# Tuning an antibody Fv against an OmpR/PhoB-type domain

The site on this OmpR/PhoB-type domain-containing protein from Vibrionales posed a problem of mixed chemistry. Its helices and loops placed aromatic and aliphatic side chains among small polar ones, alongside both arginines and glutamates. A binder had to cover the nonpolar patches while accommodating hydrogen-bonding groups and charges of either sign.

Target sequence: MNTDSYPVIEGERLEQNEVLEVSGKVIELNTKLIRNLENGYVVGTMPLAYRKIILFMNRHRGQLFSVRQLKSIGWEGERVTNSSVIVAISEIRSILGDGLILTITGEGYVFQP

Starting antibody Fv: VH: EVKLHQSGAELVNPGASVKISCKAPGYTFTDDDMEWVKQRPGHGLEWIGEIYLKDGETNYNEKFKDKATFTADTSSNTAYMQLSSLTSDDSAVYYCAKNFFRYWGQGTTVTVSS VL: DIELTQSPSSMYASLGERVTITCKASQDIILTVNWFQQKPGKSPKTLIYHHRKLADGVPSRFSGSGSGQDYSLIISSLEFEDMGIYYCLQGFYLPKTFGGGTKLELK

Modelled complex:
């Protein structure tokens, strides 16, 4: 059974102006810069794939995503590893705080701010 | 803390096969890769390959694709690596690892007798 | 295959010295890097995972940094127990590859 694609994920695309405001920060699909919401200062950067992952999970708050699903979301069509996803989640947590992405041990990840 | 427990040392004849096990906590088993590594003196650490525990998809280093075979048993939370057609070059310590090598097994020494 | 070039391949250092070990990748590996220490007869021990995170039980004198193709392991003040061989690993591209190691010895 191929599980690389689900109806909710298949064909769904983030908009170029997609934005997430969370933990006092602004993440935008169209720029790597992460800004403080209140004062606009740059507080970090985030690679495109990482932005795709968190923005897509935000559209589907409470949904469980496996490592393979997140790989497909972040690196659509590219041959990268599941380890890239593990690092992506870790870096997103470092930027946004540990409480937003829940690890469901052995099953995957949930975004639930 | 995640603890990985590997099967014990093996002394085997040339041409034989050996199957090394690596048991992980069940709560961490499936949405993750199990990694396999070879270490010989003078050869550093070599990545053999990995198995995604959720569906059994494997990735082998080309160097080892005809040497190693990965399997896993979700009901026992155990991953396996079989090494076939053993030669003296296969004498080494073999490691398993999980979570992008955050956690390592203790190693399994395989000695191929001459 | 991604080549990881560790520098230096070996070194002598004094207690209290700041030590820097580098790992240069042949391509951008997008932060997908770990650092390990190995002592004779033992399995590798993860020091730094996800390029900059300190593993549990590892002293705070160890740190990791880098991006793109260039990554470093830093020991801020060398202790006697830090002798051993240090490896980097990239996991972004298949096959996953290790650096050649850096042997660290007390001067």
């Amino acid at each position: 059974m191929n599980t690389d694609s689900y109806p909710v994920i298949e064909g769904e695309r983030l908009e170029q102006n997609e934005v997430l405001e969370v933990s006092g920060k602004v993440i935008e699909l169209n720029t790597k810069l992460i800004r403080n919401l209140e004062n606009g200062y740059v507080v970090g950067t985030m690679p495109l794939a990482y932005r795709k992952i968190i923005l897509f999970m935000n559209r589907h708050r409470g949904q469980l995503f496996s490592v393979r699903q997140l790989k497909s979301i972040g690196w659509e069509g590219e041959r990268v590893t599941n380890s890239s996803v593990i690092v992506a989640i870790s870096e997103i947590r470092s930027i946004l705080g540990d409480g937003l992405i829940l690890t469901i041990t052995g099953e995957g990840y949930v975004f639930q701010p | 803390e995640v603890k990985l427990h590997q099967s014990g040392a093996e002394l085997v004849n040339p041409g034989a096969s050996v199957k090394i096990s690596c048991k992980a906590p069940g709560y961490t088993f499936t949405d993750d890769d199990m990694e396999w590594v070879k270490q010989r003196p003078g050869h550093g650490l070599e990545w053999i390959g990995e198995i995604y525990l959720k569906d059994g998809e494997t990735n082998y280093n080309e160097k080892f694709k005809d040497k190693a075979t990965f399997t896993a048993d979700t009901s026992s939370n155990t991953a396996y690596m079989q090494l076939s057609s053993l030669t003296s070059d296969d004498s080494a310590v073999y490691y398993c690892a999980k979570n992008f090598f955050r956690y390592w097994g203790q190693g399994t020494t395989v000695t191929v007798s001459s | 295959d991604i080549e990881l070039t560790q520098s230096p391949s070996s070194m002598y250092a004094s207690l209290g010295e700041r030590v820097t070990i580098t790992c240069k990748a042949s391509q951008d590996i997008i932060l997908t890097v770990n650092w390990f220490q190995q002592k004779p007869g033992k399995s590798p021990k993860t020091l730094i995972y996800h390029h900059r995170k300190l593993a549990d039980g590892v002293p705070s004198r160890f740190s990791g940094s880098g991006s793109g193709q260039d990554y470093s392991l830093i020991i801020s003040s060398l202790e006697f127990e830090d002798m051993g061989i240090y490896y980097c690993l990239q996991g972004f591209y298949l096959p996953k590859t290790f650096g050649g190691g850096t042997k660290l010895e007390l001067k």

Every structure and binding effect described here was computed rather than measured. Numbering runs sequentially along each chain, without an antibody scheme. Binder residues are labelled heavy or light, and all others belong to the target. Each trial was built on and compared with the reference, meaning the best design up to that point.

## Trial 1: heavy Asp33→Gly / heavy Phe100→Trp

Once these mutations were made, the predicted interaction was severely undermined. Heavy Asp33 in CDR-H1 had hydrogen-bonded to Asn82, and heavy Phe100 in CDR-H3 had rested against Ser83 and Val87. The mutant could not be placed reliably, so the missing polar group and added bulk were only possible causes.

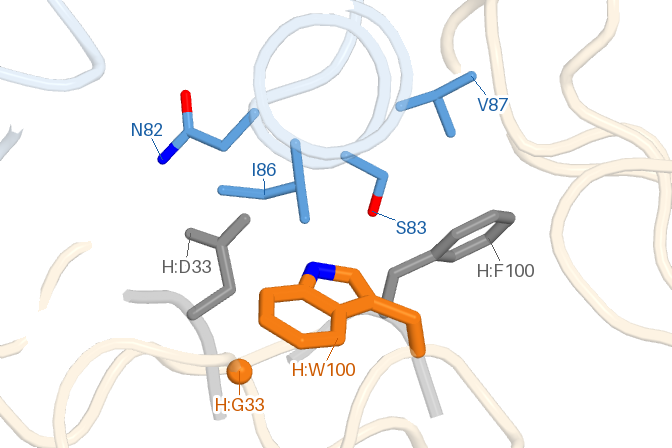
Heavy Asp33→Gly / heavy Phe100→Trp near target Asn82, Ser83 and Val87, with old side chains gray, new ones orange and target residues blue. The close-ups each come from a single predicted structure, whose polar contacts are dashed; the discussion ignores those that don't recur across predictions.

## Trial 2: light Ile30→Met / light Phe92→His

Checked in silico, this pair looked like an upgrade, and it became the reference. In CDR-L1, light Met30 kept the isoleucine's contact with Tyr50, added a backbone hydrogen bond to it and reached Pro47. In CDR-L3, light His92 retained the packing against Trp75 and Val80 and the backbone bond with Thr81, while hydrogen-bonding to Ser84, which phenylalanine had only touched.

A polar ring plausibly suited this partly polar patch, though either mutation could have supplied the gain. Elsewhere, light Arg52 gained a hydrogen bond to Ser94 and light Tyr93 met Val80.

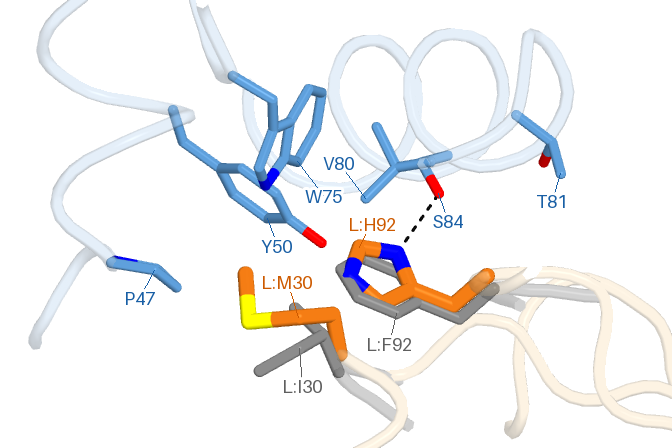
Light Ile30→Met / light Phe92→His with target Pro47, Tyr50, Trp75 and Ser84.

## Trial 3: heavy Tyr52→Ser / light Thr32→Pro

What followed from these changes was a large impairment of predicted binding. Heavy Tyr52 in CDR-H2 had lain against Arg68, and light Thr32 in CDR-L1 against Ser83 and Val87. No trustworthy complex emerged. Serine removed a broad aromatic face, and proline may have distorted its loop.

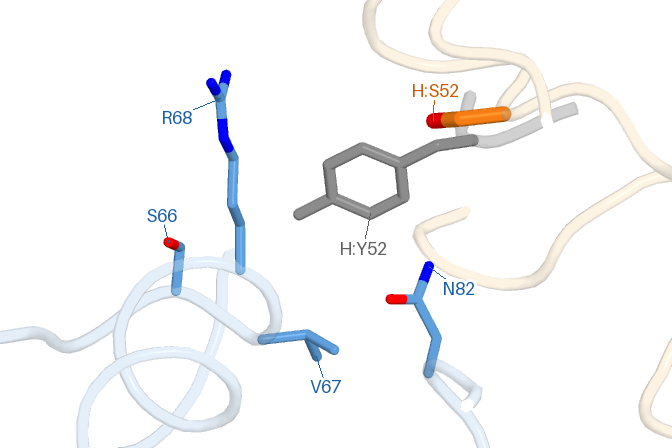
Heavy Tyr52→Ser with target Arg68 and Asn82.

## Trial 4: heavy Asp31→Asn / light His51→Phe

For predicted binding, this pair was roughly neutral, and it was not kept. Heavy Asp31 in CDR-H1 had contacted Ser66, Val67, Gly106 and Glu107, whereas asparagine only touched Gly106. In CDR-L2, light Phe51 replaced a hydrogen bond to Glu91 with packing. The lost contacts apparently mattered little, or were offset by new ones such as light Leu31 against Tyr50.

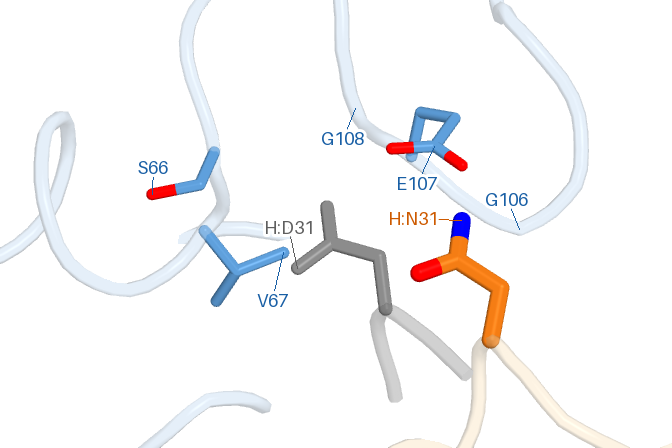
Heavy Asp31→Asn with target Ser66, Val67, Gly106 and Glu107.

## Trial 5: heavy Lys54→Trp / light Arg52→Asn

Binding was modelled for this pair, which neither clearly helped nor hurt, so the reference stood. Heavy Lys54 in CDR-H2 had hydrogen-bonded to the Glu107 backbone, while tryptophan merely grazed Asn82 and Gly106. In CDR-L2, light Asn52 gave up the salt bridge to Glu91 and the bond to Ser94. Such polar links may earn little when water competes for them.

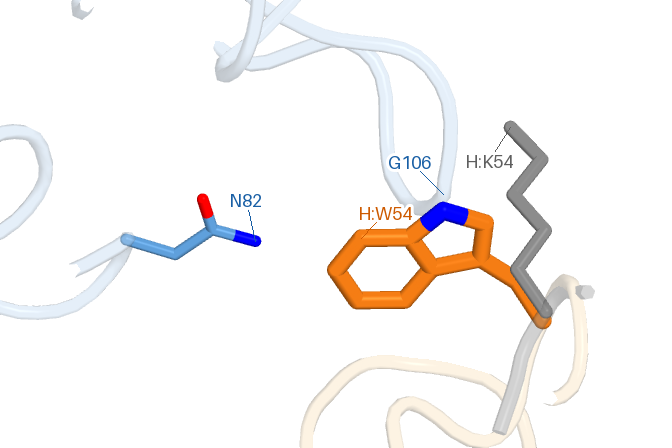
Heavy Lys54→Trp with target Asn82 and Gly106, the old binder superimposed on the new pose.

## Trial 6: heavy Asp55→Tyr / light His92→Trp

With these mutations in place, the computed interaction was greatly weakened. They removed the salt bridge from heavy Asp55 in CDR-H2 to Arg68, along with the histidine that bonded to Ser84. Tryptophan may have been too large beside Trp75 and Val80, but the structure was too uncertain to tell.

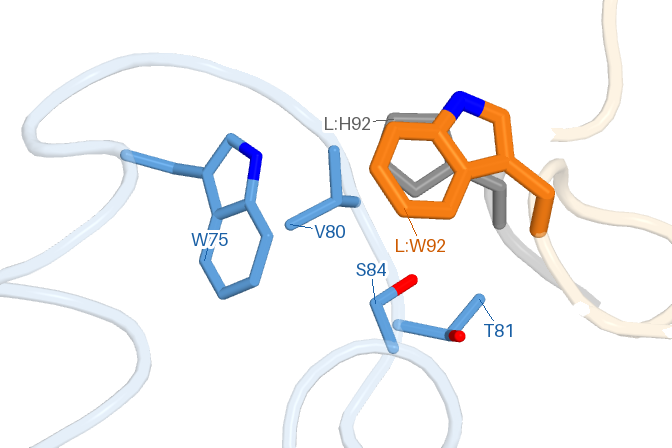
Light His92→Trp with target Trp75, Val80, Thr81 and Ser84.

## Trial 7: heavy Asp55→Pro / heavy Phe100→Ser

In silico, this pair looked like a wash and was set aside. Heavy Pro55 lost the Arg68 salt bridge, and heavy Ser100 exchanged packing against Ser83 and Val87 for a hydrogen bond to Ser83. Light Leu94 gained a backbone bond with Arg79. Neither that salt bridge nor the aromatic ring seemed essential, which cast more suspicion on light Trp92 in the previous trial.

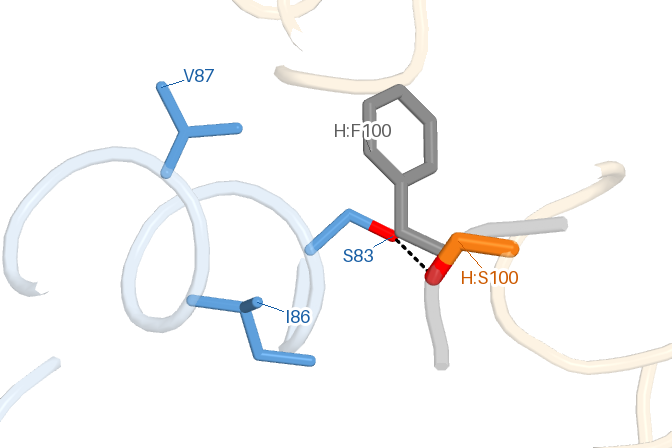
Heavy Phe100→Ser with target Ser83, Ile86 and Val87.

## Trial 8: light Gly91→Lys / light His92→Leu

These neighbouring CDR-L3 changes brought a severe impairment of predicted binding. Both original residues had bonded to Thr81 through their backbones, and the mutant had no dependable binding geometry. Lysine may have crowded a spot suited to glycine, while leucine could not reproduce the side-chain bond to Ser84.

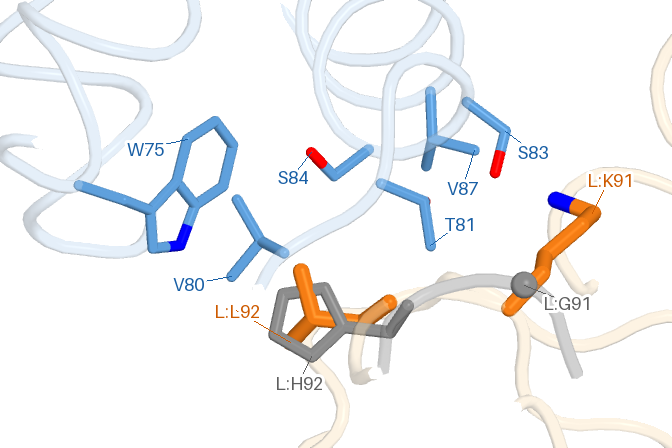
Light Gly91→Lys / light His92→Leu with target Trp75, Val80, Thr81 and Ser84.

## Trial 9: heavy Tyr52→Ile / light Tyr93→Glu

For modelled binding, this combination was detrimental. Heavy Ile52 lost the tyrosine's contact with Arg68 and scarcely reached Asn82. In CDR-L3, light Glu93 left Val80 and only brushed Arg79 and Thr81. Heavy Thr30 and heavy Asp31 also lost hydrogen bonds. Reduced packing was a plausible cause, perhaps compounded by bringing an acid toward Glu78.

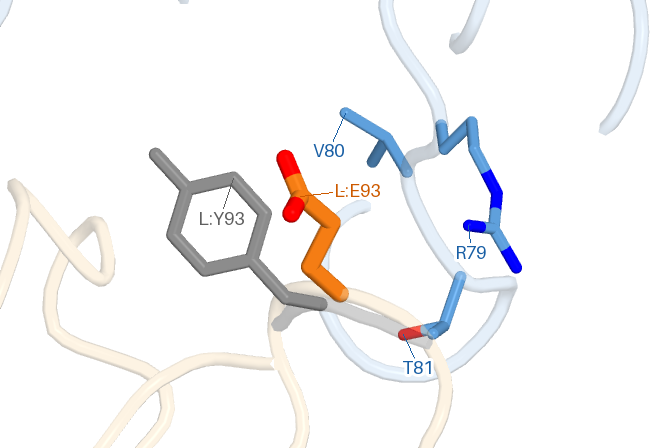
Light Tyr93→Glu with target Arg79, Val80 and Thr81.

## Trial 10: light Leu31→Phe / light Tyr93→Lys

Binding was computed for this pair, which helped, and it became the reference. Light Leu31 in CDR-L1 had touched Glu91, whereas phenylalanine settled against Tyr50. Light Lys93 preserved the Val80 contact and added a salt bridge to Glu78, although light Arg52 lost its bond to Ser94.

Lysine offers a hydrocarbon stem for packing and a positive tip for pairing. The contrast with glutamate suggested a charge preference, though neither was tested alone.

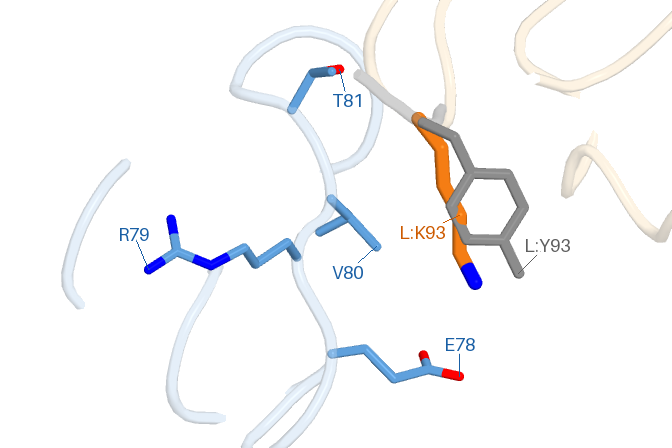
Light Tyr93→Lys with target Glu78 and Val80.

## Trial 11: heavy Asp31→Ile / light His51→Tyr

After these mutations, the predicted interaction remained about as in the reference, which was retained. Heavy Ile31 touched Thr105 in place of Gly106, and light Tyr51 turned a marginal contact with Glu91 into packing. As in trial 4, both positions appeared tolerant.

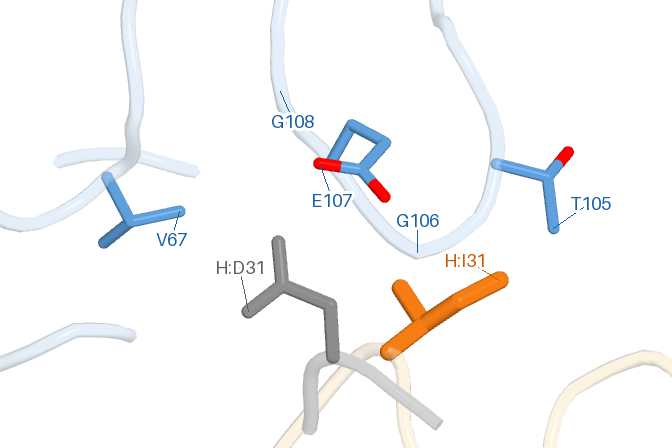
Heavy Asp31→Ile with target Thr105 and Gly106.

## Trial 12: heavy Asp33→Gly / light Thr32→His

On computational inspection, this pair looked like a downgrade. Light His32 kept the threonine's contacts with Ser83 and Val87 and added a hydrogen bond to Ser83. However, heavy Gly33 lost the Asn82 bond, and heavy Asp55 and heavy Glu57 both parted from Arg68. A looser heavy-chain grip probably outweighed the local gain.

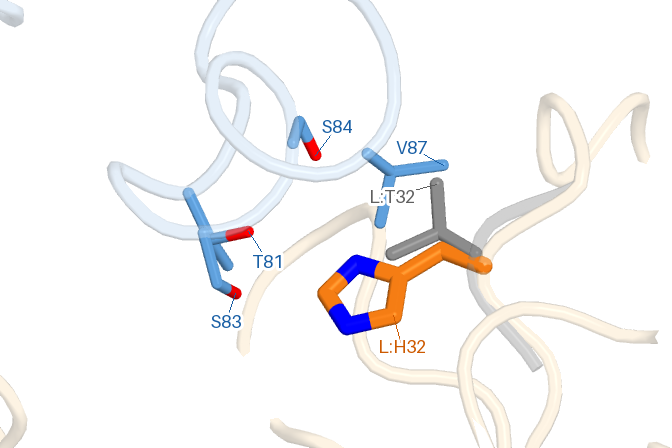
Light Thr32→His with target Ser83 and Val87.

## Trial 13: light Thr32→Ile / light His92→Phe

The expected consequence of these changes was a large loss of binding. Light Ile32 kept Val87 but shifted from Ser83 to Ser84. Light Phe92 held its backbone bonds yet lost Trp75 and the side-chain bond to Ser84, while light Phe31 came away from Tyr50. Two nonpolar replacements seemed a poor match for this serine-bearing surface.

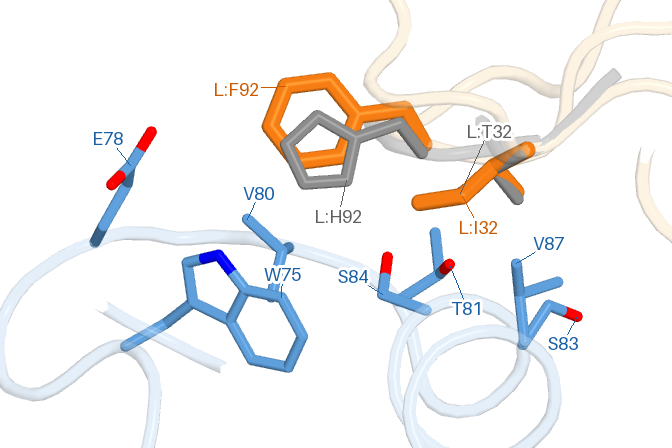
Light Thr32→Ile / light His92→Phe with target Trp75, Ser83, Ser84 and Val87.

## Trial 14: heavy Asp33→Lys / heavy Glu57→Gly

For predicted binding, these mutations were strongly detrimental. Heavy Lys33 lost the Asn82 bond and only skimmed Ser83. Heavy Gly57 in CDR-H2 could not pair with Arg68, and the bridge from heavy Asp55 disappeared too. Removing two acids and adding a base likely made this face less welcoming to the target arginine.

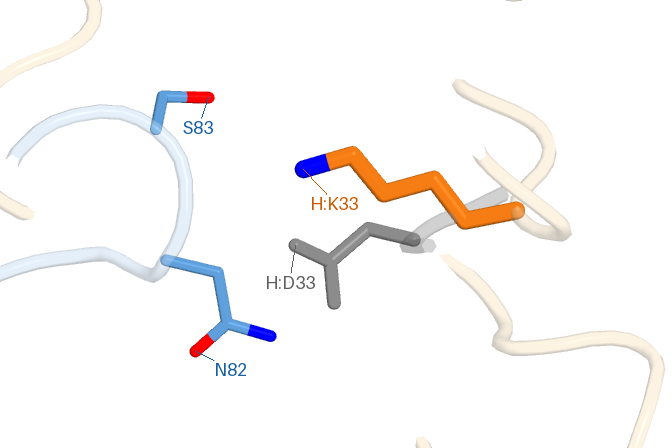
Heavy Asp33→Lys with target Asn82 and Ser83.

## Trial 15: heavy Phe100→Leu / light Lys96→Glu

When binding was modelled, this pair hurt it badly. Heavy Leu100 stayed on Ser83 and traded Val87 for Ile86. Light Lys96 in CDR-L3 had lain against Thr81 and hydrogen-bonded to Ser83, but glutamate hardly reached Thr81. Light Thr32 also lost Ser83, and light His50 lost Ser90. The charge reversal was a plausible cause, though it was not isolated.

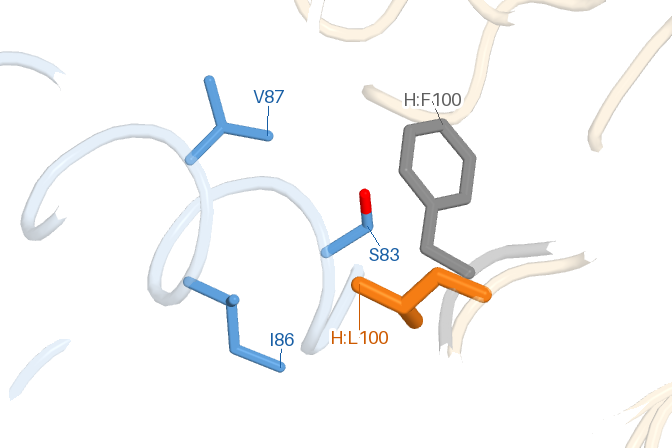
Heavy Phe100→Leu with target Ser83, Ile86 and Val87.

## Trial 16: heavy Phe100→Gln / light Leu94→Tyr

Once these mutations were made, the predicted interaction was strengthened, giving a new reference. Heavy Gln100 kept Ser83 and moved from Val87 to Ile86. In CDR-L3, light Tyr94 retained the leucine's Thr81 contact and extended to Arg79, which also gained a hydrogen bond from heavy Asn59. Light Arg52 recovered its bond to Ser94.

The shift toward Ile86 and the losses at light Thr32 and light His50 were the same as in trial 15, so they did not explain the opposite outcomes. Keeping light Lys96 and offering Arg79 an aromatic face were likelier reasons.

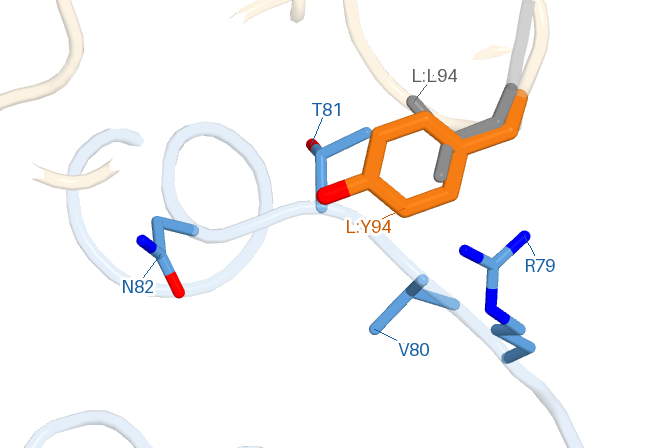
Light Leu94→Tyr with target Arg79 and Thr81.

## Trial 17: light His50→Met / light Arg52→His

Checked in silico, this CDR-L2 pair came out about even and was not adopted. Light Met50 covered Val87 as histidine had, while light His52 reduced the links to Glu91 and Ser94 to glancing contacts. Light Lys96 gained a bond to Ser83, and light Met30 lost a contact with Trp75. The binder's arginine again appeared dispensable.

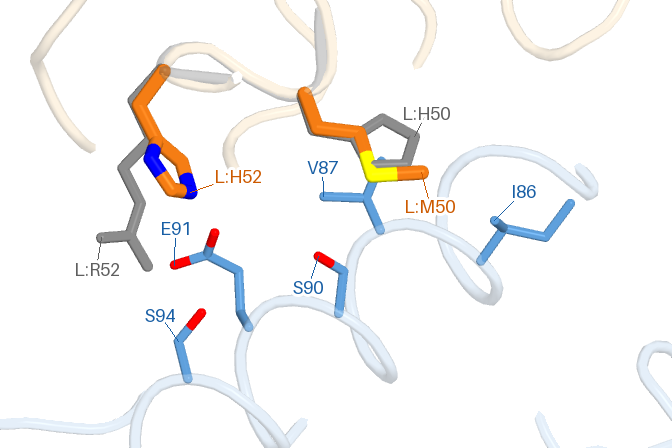
Light His50→Met / light Arg52→His with target Val87, Glu91 and Ser94.

## The final design

The best design came from trial 16 and was predicted to bind far better than the start, with a confidently modelled interface. It carried heavy Phe100→Gln / light Ile30→Met / light Leu31→Phe / light Phe92→His / light Tyr93→Lys / light Leu94→Tyr.

Final sequence: VH: EVKLHQSGAELVNPGASVKISCKAPGYTFTDDDMEWVKQRPGHGLEWIGEIYLKDGETNYNEKFKDKATFTADTSSNTAYMQLSSLTSDDSAVYYCAKNQFRYWGQGTTVTVSS VL: DIELTQSPSSMYASLGERVTITCKASQDIMFTVNWFQQKPGKSPKTLIYHHRKLADGVPSRFSGSGSGQDYSLIISSLEFEDMGIYYCLQGHKYPKTFGGGTKLELK

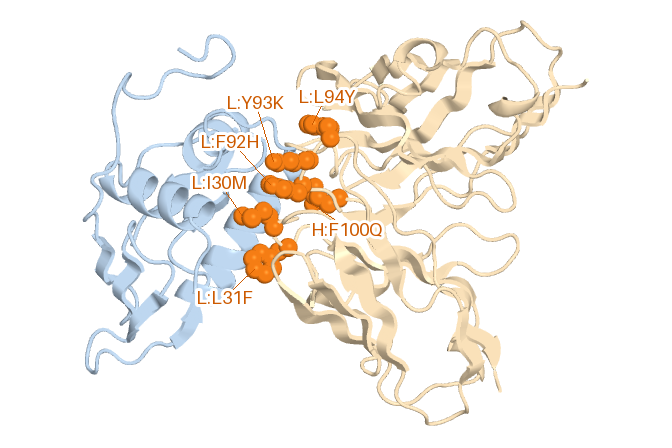
The whole final complex, with the target pale blue, the binder pale orange and side chains that differ from the start as orange spheres.

## What this target wants from a binder

Because mutations came in pairs, preferences at single positions remained inferences. The predictions favored a CDR-L3 matched to the target stretch from Trp75 to Ser84. Light Gly91 and light His92 supplied backbone bonds to Thr81, with the polar ring also serving Ser84. A positive light Lys93 faced Glu78, an aromatic light Tyr94 met Arg79, and light Lys96 lay against Thr81. Nearby, the predictions favored hydrophobic light Met30 and light Phe31 around Tyr50, and a small, polar light Thr32 beside Val87.

On the heavy chain, they favored keeping heavy Asp33 for Asn82 and acidic character opposite Arg68, although heavy Asp55 itself could be spared. Heavy position 100 accepted polar glutamine or serine. Both pairs that replaced heavy Tyr52 fared poorly, even though it made no steady contact in the final model.

The predictions disfavored pairs that put tryptophan, leucine or phenylalanine in place of light His92, replaced light Gly91, light Thr32 or heavy Asp33, or introduced acids at light positions 93 or 96. Heavy positions 31 and 54 and light positions 50 to 52 tolerated the mutations tried but offered no clear predicted gain.